# Designing a minibinder against ribosomal protein bL21

A leucine just past a pair of loop glycines is the landmark of this site on large ribosomal subunit protein bL21 from Bacteroidota. It offers both a hydrophobic side chain and a backbone available for hydrogen bonds.

Target sequence: MFAIVDIAGQQFKVKQNDSLFVHRLQGNPGDSVQPKVLMTSNGGSLNMNGSVQAEIMEHLQGDKVITFHKKRRKGYTKKIGHREALTKIRITSLA

Starting binder, 69 residues: QRLNTAEALREFREQARNFENNLRVIARVIRENRVSPEIMEAMRDAAMEMYLRVQEAFARLMRAMAEEQ

Here is the predicted structure of the unmutated complex.
Amino acid sequence: MFAIVDIAGQQFKVKQNDSLFVHRLQGNPGDSVQPKVLMTSNGGSLNMNGSVQAEIMEHLQGDKVITFHKKRRKGYTKKIGHREALTKIRITSLA
Amino acid sequence: QRLNTAEALREFREQARNFENNLRVIARVIRENRVSPEIMEAMRDAAMEMYLRVQEAFARLMRAMAEEQ
């Protein structure tokens, strides 16, 4: 059984107990959330009325911004670093 | 005719209805959302699974009809 969910503008295919990193969500670790469900699949039958429960595990920053590399002795370029705010969630149930 | 043919026909119709429903769900998701290629592939795979079940149900129906001849 799996579901397709939309979380903060991105779509994910999820199963129970999956952990995933999504764009920062409001709430604290331990809070339960209900992502928007686009569809669920149970035994090959698709449904639009399913529900998904997830738990916020932690908030964190993602990978560093891509750094442009030129020869360091000439034309060293500094990019303004920015890390994307992320939330780790775990899928606790699908129905 | 034998009850087995009637049962096989009922099962075939059920699987065909499920496949039609799956296509309607997929079409609505595509219409209402901008889905990524990865999600499109996942939906295609789900549709293919149901299509195979329709084929299996049809094969069983054909076999039941042949056995009653």

All structures and binding effects here, however plausible, are computed rather than measured.

The binder starts with its first helix against target Leu38, Leu46 and Met48, its connecting loop at target Gln11, and its second helix running from target Ile4 to Gly43. Each trial changes the best design so far, called the template. Residues belong to the binder unless marked as the target's.

## The first helix and target Leu46

Trial 1, with arginine in place of Asn22 and alanine in place of Val25, gives about the same predicted affinity. Arg22 keeps the hydrogen bond to target Leu46, loses the one to target Gly44 and reaches target Met48, while Ala25 lets go of target Leu46. The pose shifts, and gains and losses may cancel. Neither change is kept.

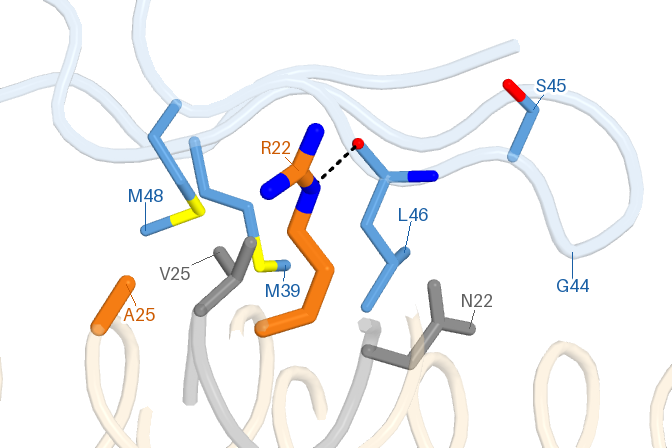
Arginine at 22 and alanine at 25 near target Gly44, Leu46 and Met48, with old side chains gray, new ones orange and target residues blue. Throughout, dashed lines are the polar contacts of just the one model drawn; the text counts only contacts that most of the models share.

Trial 2 puts serine in place of Asn18 and lysine in place of Ile26, and is predicted to underperform the template badly. No reliable binding arrangement emerges. Ile26 rests on target Leu46 in the template, so a charge there is plausibly costly, though the serine may contribute.

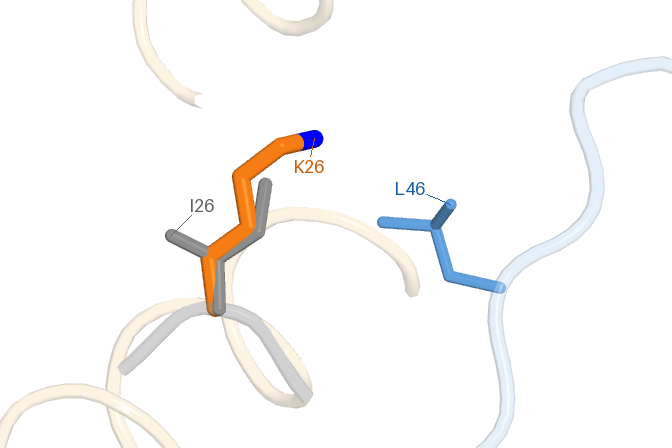
Lysine in place of Ile26, with target Leu46.

For trial 3, phenylalanine in place of Asn22, the computed verdict is strongly detrimental. The variant finds no convincing placement. A phenyl ring cannot make the asparagine's hydrogen bonds to the backbone of target Gly44 and Leu46, and in this template nothing appears to compensate.

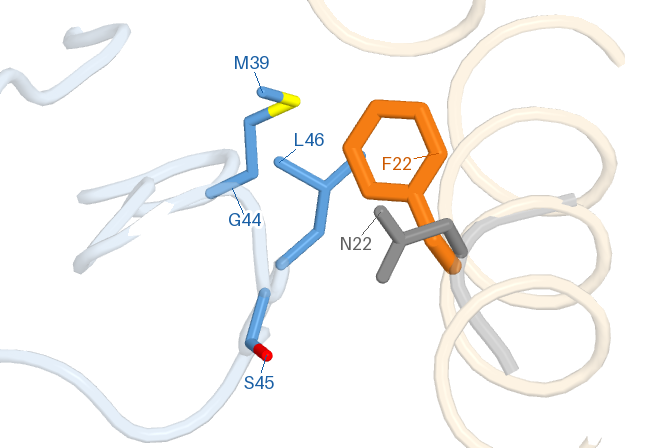
Phenylalanine in place of Asn22, laid onto the template's pose near target Met39, Gly44 and Leu46.

## The target's strands and glycine loop

Checked in silico, trial 4, threonine in place of Ala42 and arginine in place of Ala66, looks like an upgrade. Ala42 only grazes target Ile4 and Lys13, whereas the larger threonine settles against target Phe2 and Lys13. Position 66 makes no lasting contact either way, so threonine is the likelier cause. Both changes enter the template.

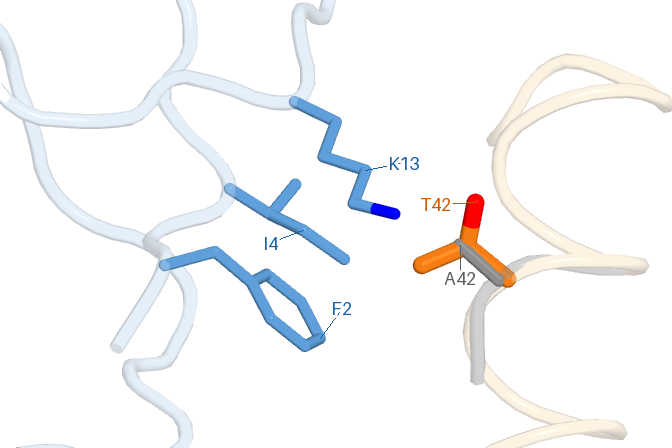
Threonine in place of Ala42, with target Phe2, Ile4 and Lys13.

With proline in place of Val29 and alanine in place of Val35 in trial 5, the modelled interaction is severely undermined. The binder no longer docks reliably. Val29 lies against target Leu38 and Met39, and proline may distort the helix there, while Val35 has only a faint contact with target Gln11 to lose.

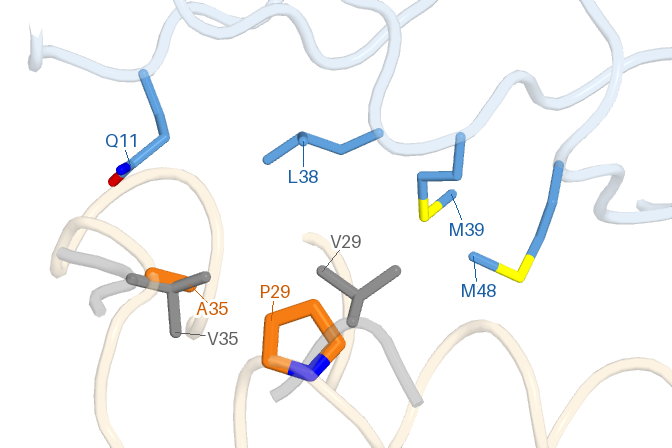
Proline at 29 and alanine at 35, laid onto the template's pose near target Gln11, Leu38 and Met39.

Trial 6 sets lysine in place of Asn21 and alanine in place of Thr42 against the template, and the predicted advantage goes to the template. Lys21 loses the hydrogen bond to the backbone of target Leu46, and Ala42 merely brushes the strand residues that threonine leans on. Either loss could matter.

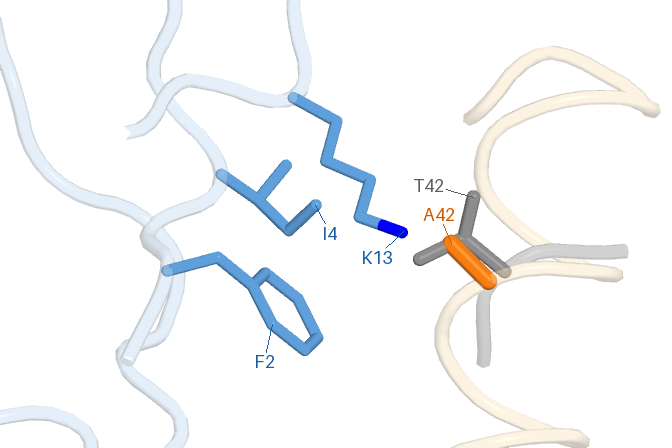
Alanine in place of Thr42, with target Phe2, Ile4 and Lys13.

Trial 7, with glycine in place of Ala27 and alanine in place of Met50, gives a gain in predicted affinity. Position 27 has no steady target contact, and position 50 gives up its contact with target Gly44. Meanwhile, Asn18 gains hydrogen bonds to target Ser45 and the backbone of target Gly44. Removing bulk may let that loop settle against the first helix, although neither change is tested alone. Both are carried forward.

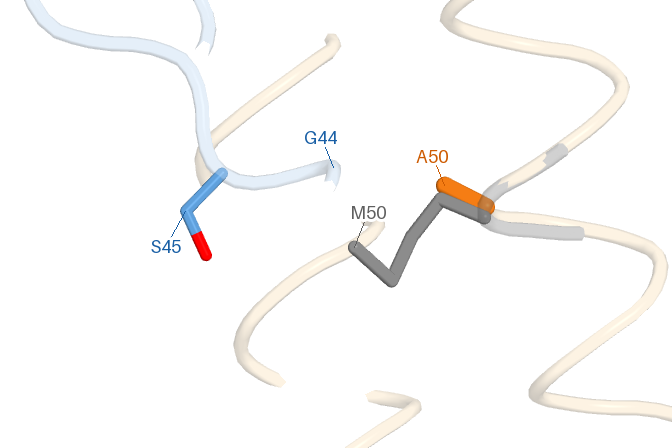
Alanine in place of Met50, with target Gly44 and Ser45.

## Around target Leu38, Met39 and Gln11

Trial 8 puts tyrosine in place of Val29 and is predicted to underperform the template. The ring keeps target Leu38 and Met39 and reaches target Ile4, but target Gln11 loses its hydrogen bonds to the backbone of binder Arg34 and Ser36, along with its contact with binder Ile39. The ring may be pushing the connecting loop away.

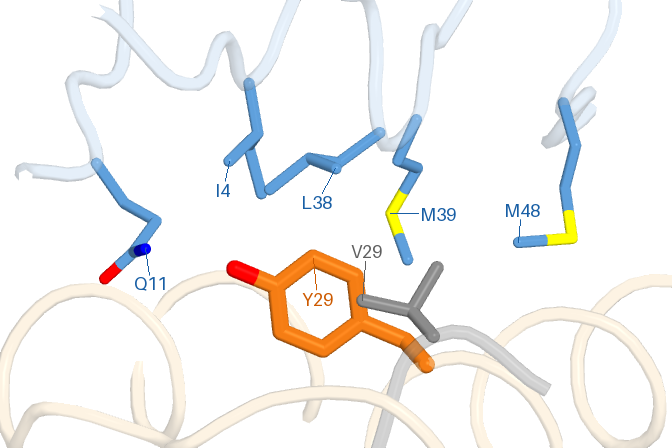
Tyrosine in place of Val29, with target Ile4, Gln11, Leu38 and Met39.

For trial 9, aspartate in place of Ser36 and threonine in place of Ile39, the computed verdict is inconsequential. Asp36 keeps the backbone hydrogen bond to target Gln11. Thr39 still touches target Ile4 and trades packing against target Gln11 for a hydrogen bond, apparently an even exchange. The template stays.

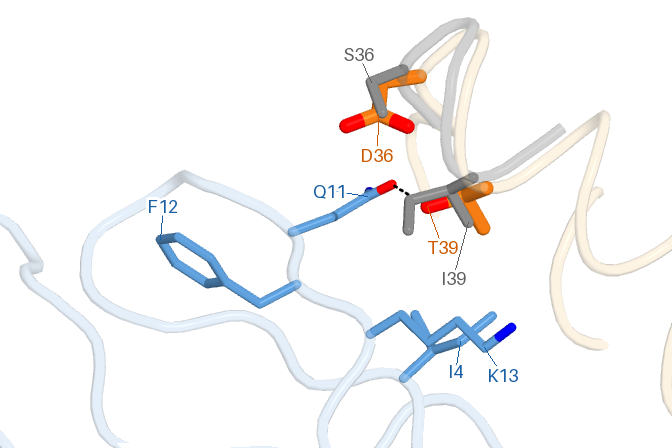
Aspartate at 36 and threonine at 39, with target Ile4, Gln11, Phe12 and Lys13.

In silico, trial 10, valine in place of Ile26, looks like a wash. The shorter side chain hardly reaches target Leu46, and nearby contacts reshuffle, with Val25 taking over from Val29 at target Met39. Close packing by Ile26 seems dispensable, but the change is not kept.

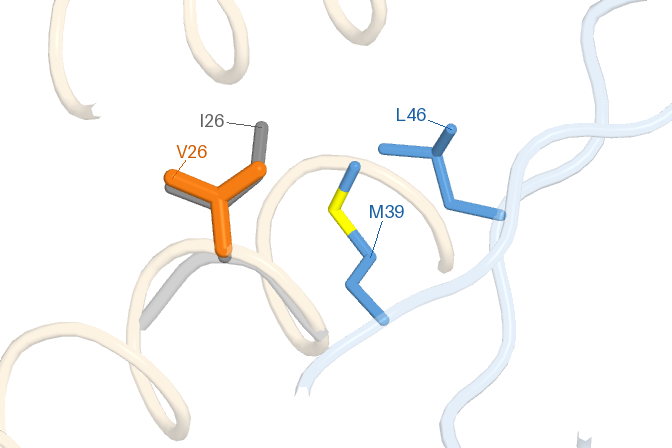
Valine in place of Ile26, with target Met39 and Leu46.

With leucine in place of Val29 in trial 11, the predicted interaction is greatly undermined. Leucine touches target Leu38 and Met39 just as valine does, while target Met39 loses binder Met43 and gains binder Val25. These contacts do not explain so large a drop.

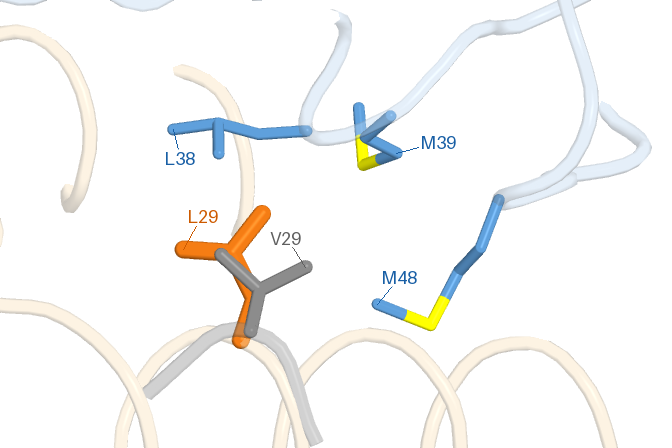
Leucine in place of Val29, with target Leu38, Met39 and Met48.

Trial 12 compares isoleucine in place of both Val29 and Asn33 with the template, and predicted binding favors the template. Both new side chains keep the old packing partners, but the backbone of Arg34 loses its hydrogen bond to target Gln11. As in trial 8, a disturbed connecting loop may be responsible.

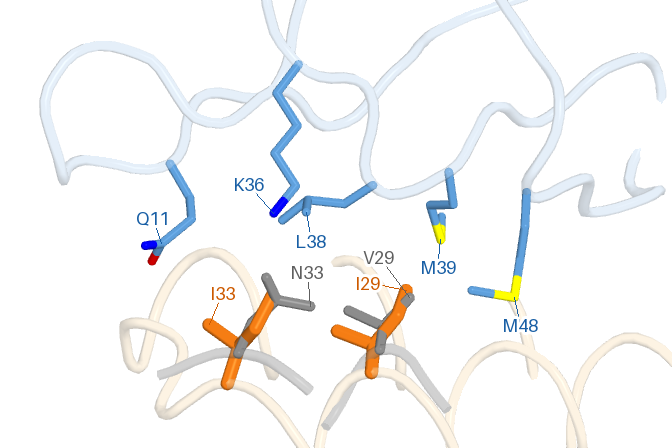
Isoleucines at 29 and 33, with target Gln11, Leu38 and Met39.

Trial 13, with glutamate in place of Val25 and aspartate in place of Ile39, gives a large loss of predicted affinity. No dependable complex forms in the model. Val25 covers target Leu46, Asn47 and Met48, and Ile39 covers target Ile4 and Gln11, so the likely problem is stripping water from carboxylates next to hydrophobic side chains.

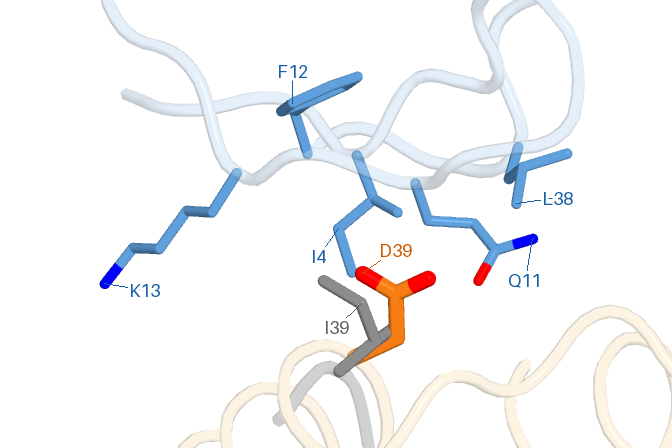
Aspartate in place of Ile39, laid onto the template's pose near target Ile4 and Gln11.

Trial 14 puts phenylalanine in place of Val29 and serine in place of Met43, and is predicted to fall far short of the template. Its placement is uncertain. Both original residues touch target Met39, so the pair may crowd one side of that patch while uncovering the other.

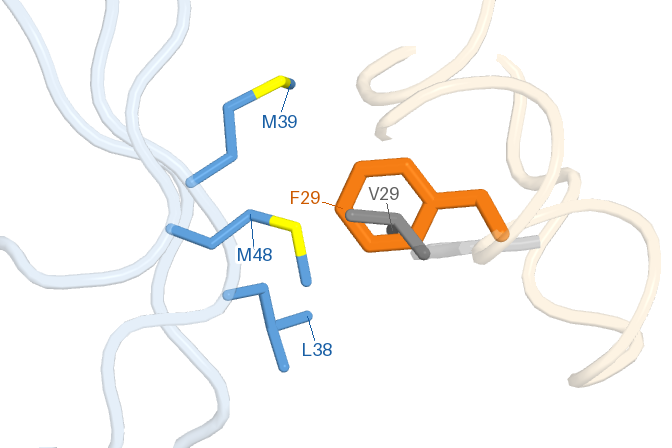
Phenylalanine in place of Val29, with target Leu38, Met39 and Met48.

For trial 15, methionine in place of both Val25 and Val29, the computed verdict is neutral. Each methionine keeps its valine's partners. Size alone therefore seems not to govern position 29, and a flexible, unbranched chain may adapt where rings and larger branched chains cannot. The valines stay.

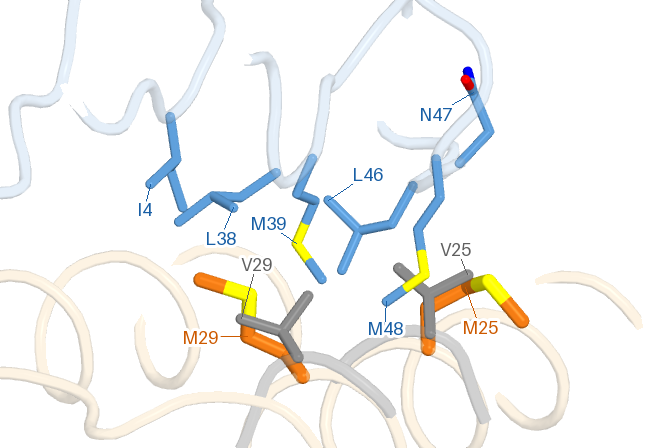
Methionines at 25 and 29, with target Leu38, Met39, Leu46 and Met48.

## From target Gly44 across to Ile4

Checked in silico, trial 16, phenylalanine in place of Asn22, looks like an upgrade. The ring gives up the asparagine's hydrogen bonds and lies across target Met39, Ser41, Gly44, Ser45 and Leu46. Asn18 releases target Ser45 and takes over from Asn21 in bonding to the backbone of target Leu46. The change joins the template.

The same change fares very badly in trial 3, before Gly27, Thr42, Ala50 and Arg66 are present. Possibly Ala50 leaves room for the ring while Asn18 holds the target's loop, but no trial isolates this.

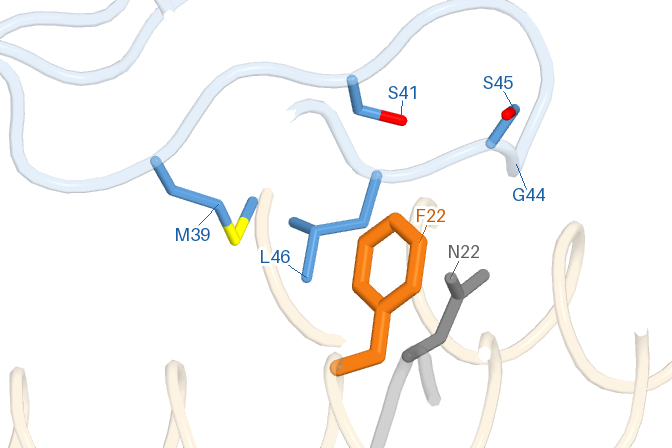
Phenylalanine in place of Asn22, with target Met39, Ser41, Gly44, Ser45 and Leu46.

With phenylalanine in place of Val29 and methionine in place of Ile39 in trial 17, the modelled interaction is severely undermined. No trustworthy pose remains. In the template, Val29 meets target Leu38, and Ile39 spans target Ile4, Gln11, Phe12 and Lys13. Trials 8 and 14 cast suspicion on the ring, though methionine may share the blame.

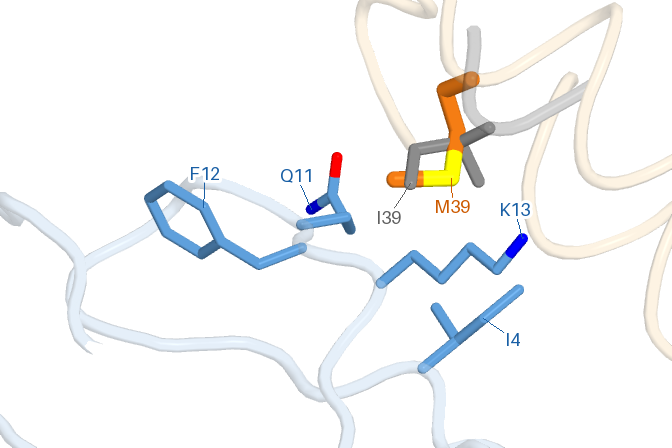
Methionine in place of Ile39, with target Ile4, Gln11, Phe12 and Lys13.

## The whole interface

The best design comes from trial 16 and is predicted to bind far better than the start, with a confidently modelled interface. It carries Phe22, Gly27, Thr42, Ala50 and Arg66.

Final sequence: QRLNTAEALREFREQARNFENFLRVIGRVIRENRVSPEIMETMRDAAMEAYLRVQEAFARLMRAMREEQ

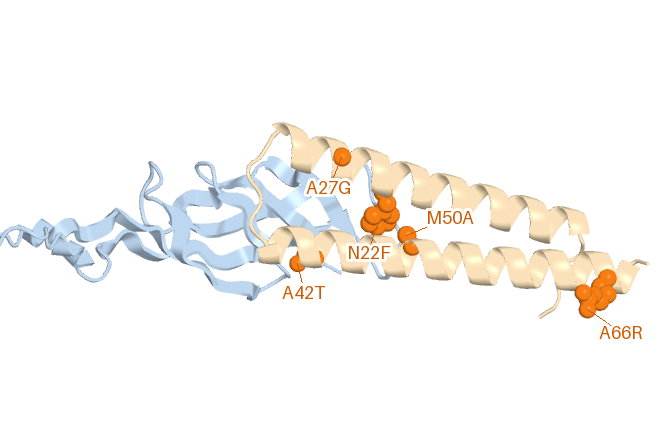
The final complex, with the target pale blue, the binder pale orange and side chains that differ from the start as orange spheres.

At the target's glycine loop, the predictions favor polar side chains that bond to its backbone, here Asn18, Glu49 and Arg53. They also favor phenylalanine at 22, but only in the later template, which includes a small residue at 50. Over target Leu38, Met39 and Met48, they favor the hydrophobic set of binder Val25, Val29 and Met43. On the strands bearing target Phe2, Ile4 and Lys13, they favor threonine at 42 and isoleucine at 39, where threonine is tolerated alongside Asp36. The connecting loop is best kept hydrogen bonded to target Gln11.

The predictions argue against proline, aromatic rings, leucine or isoleucine at 29, and against charges at 25, 26 and 39. Of these, only tyrosine and leucine at 29 are tested alone, so the other warnings are less certain.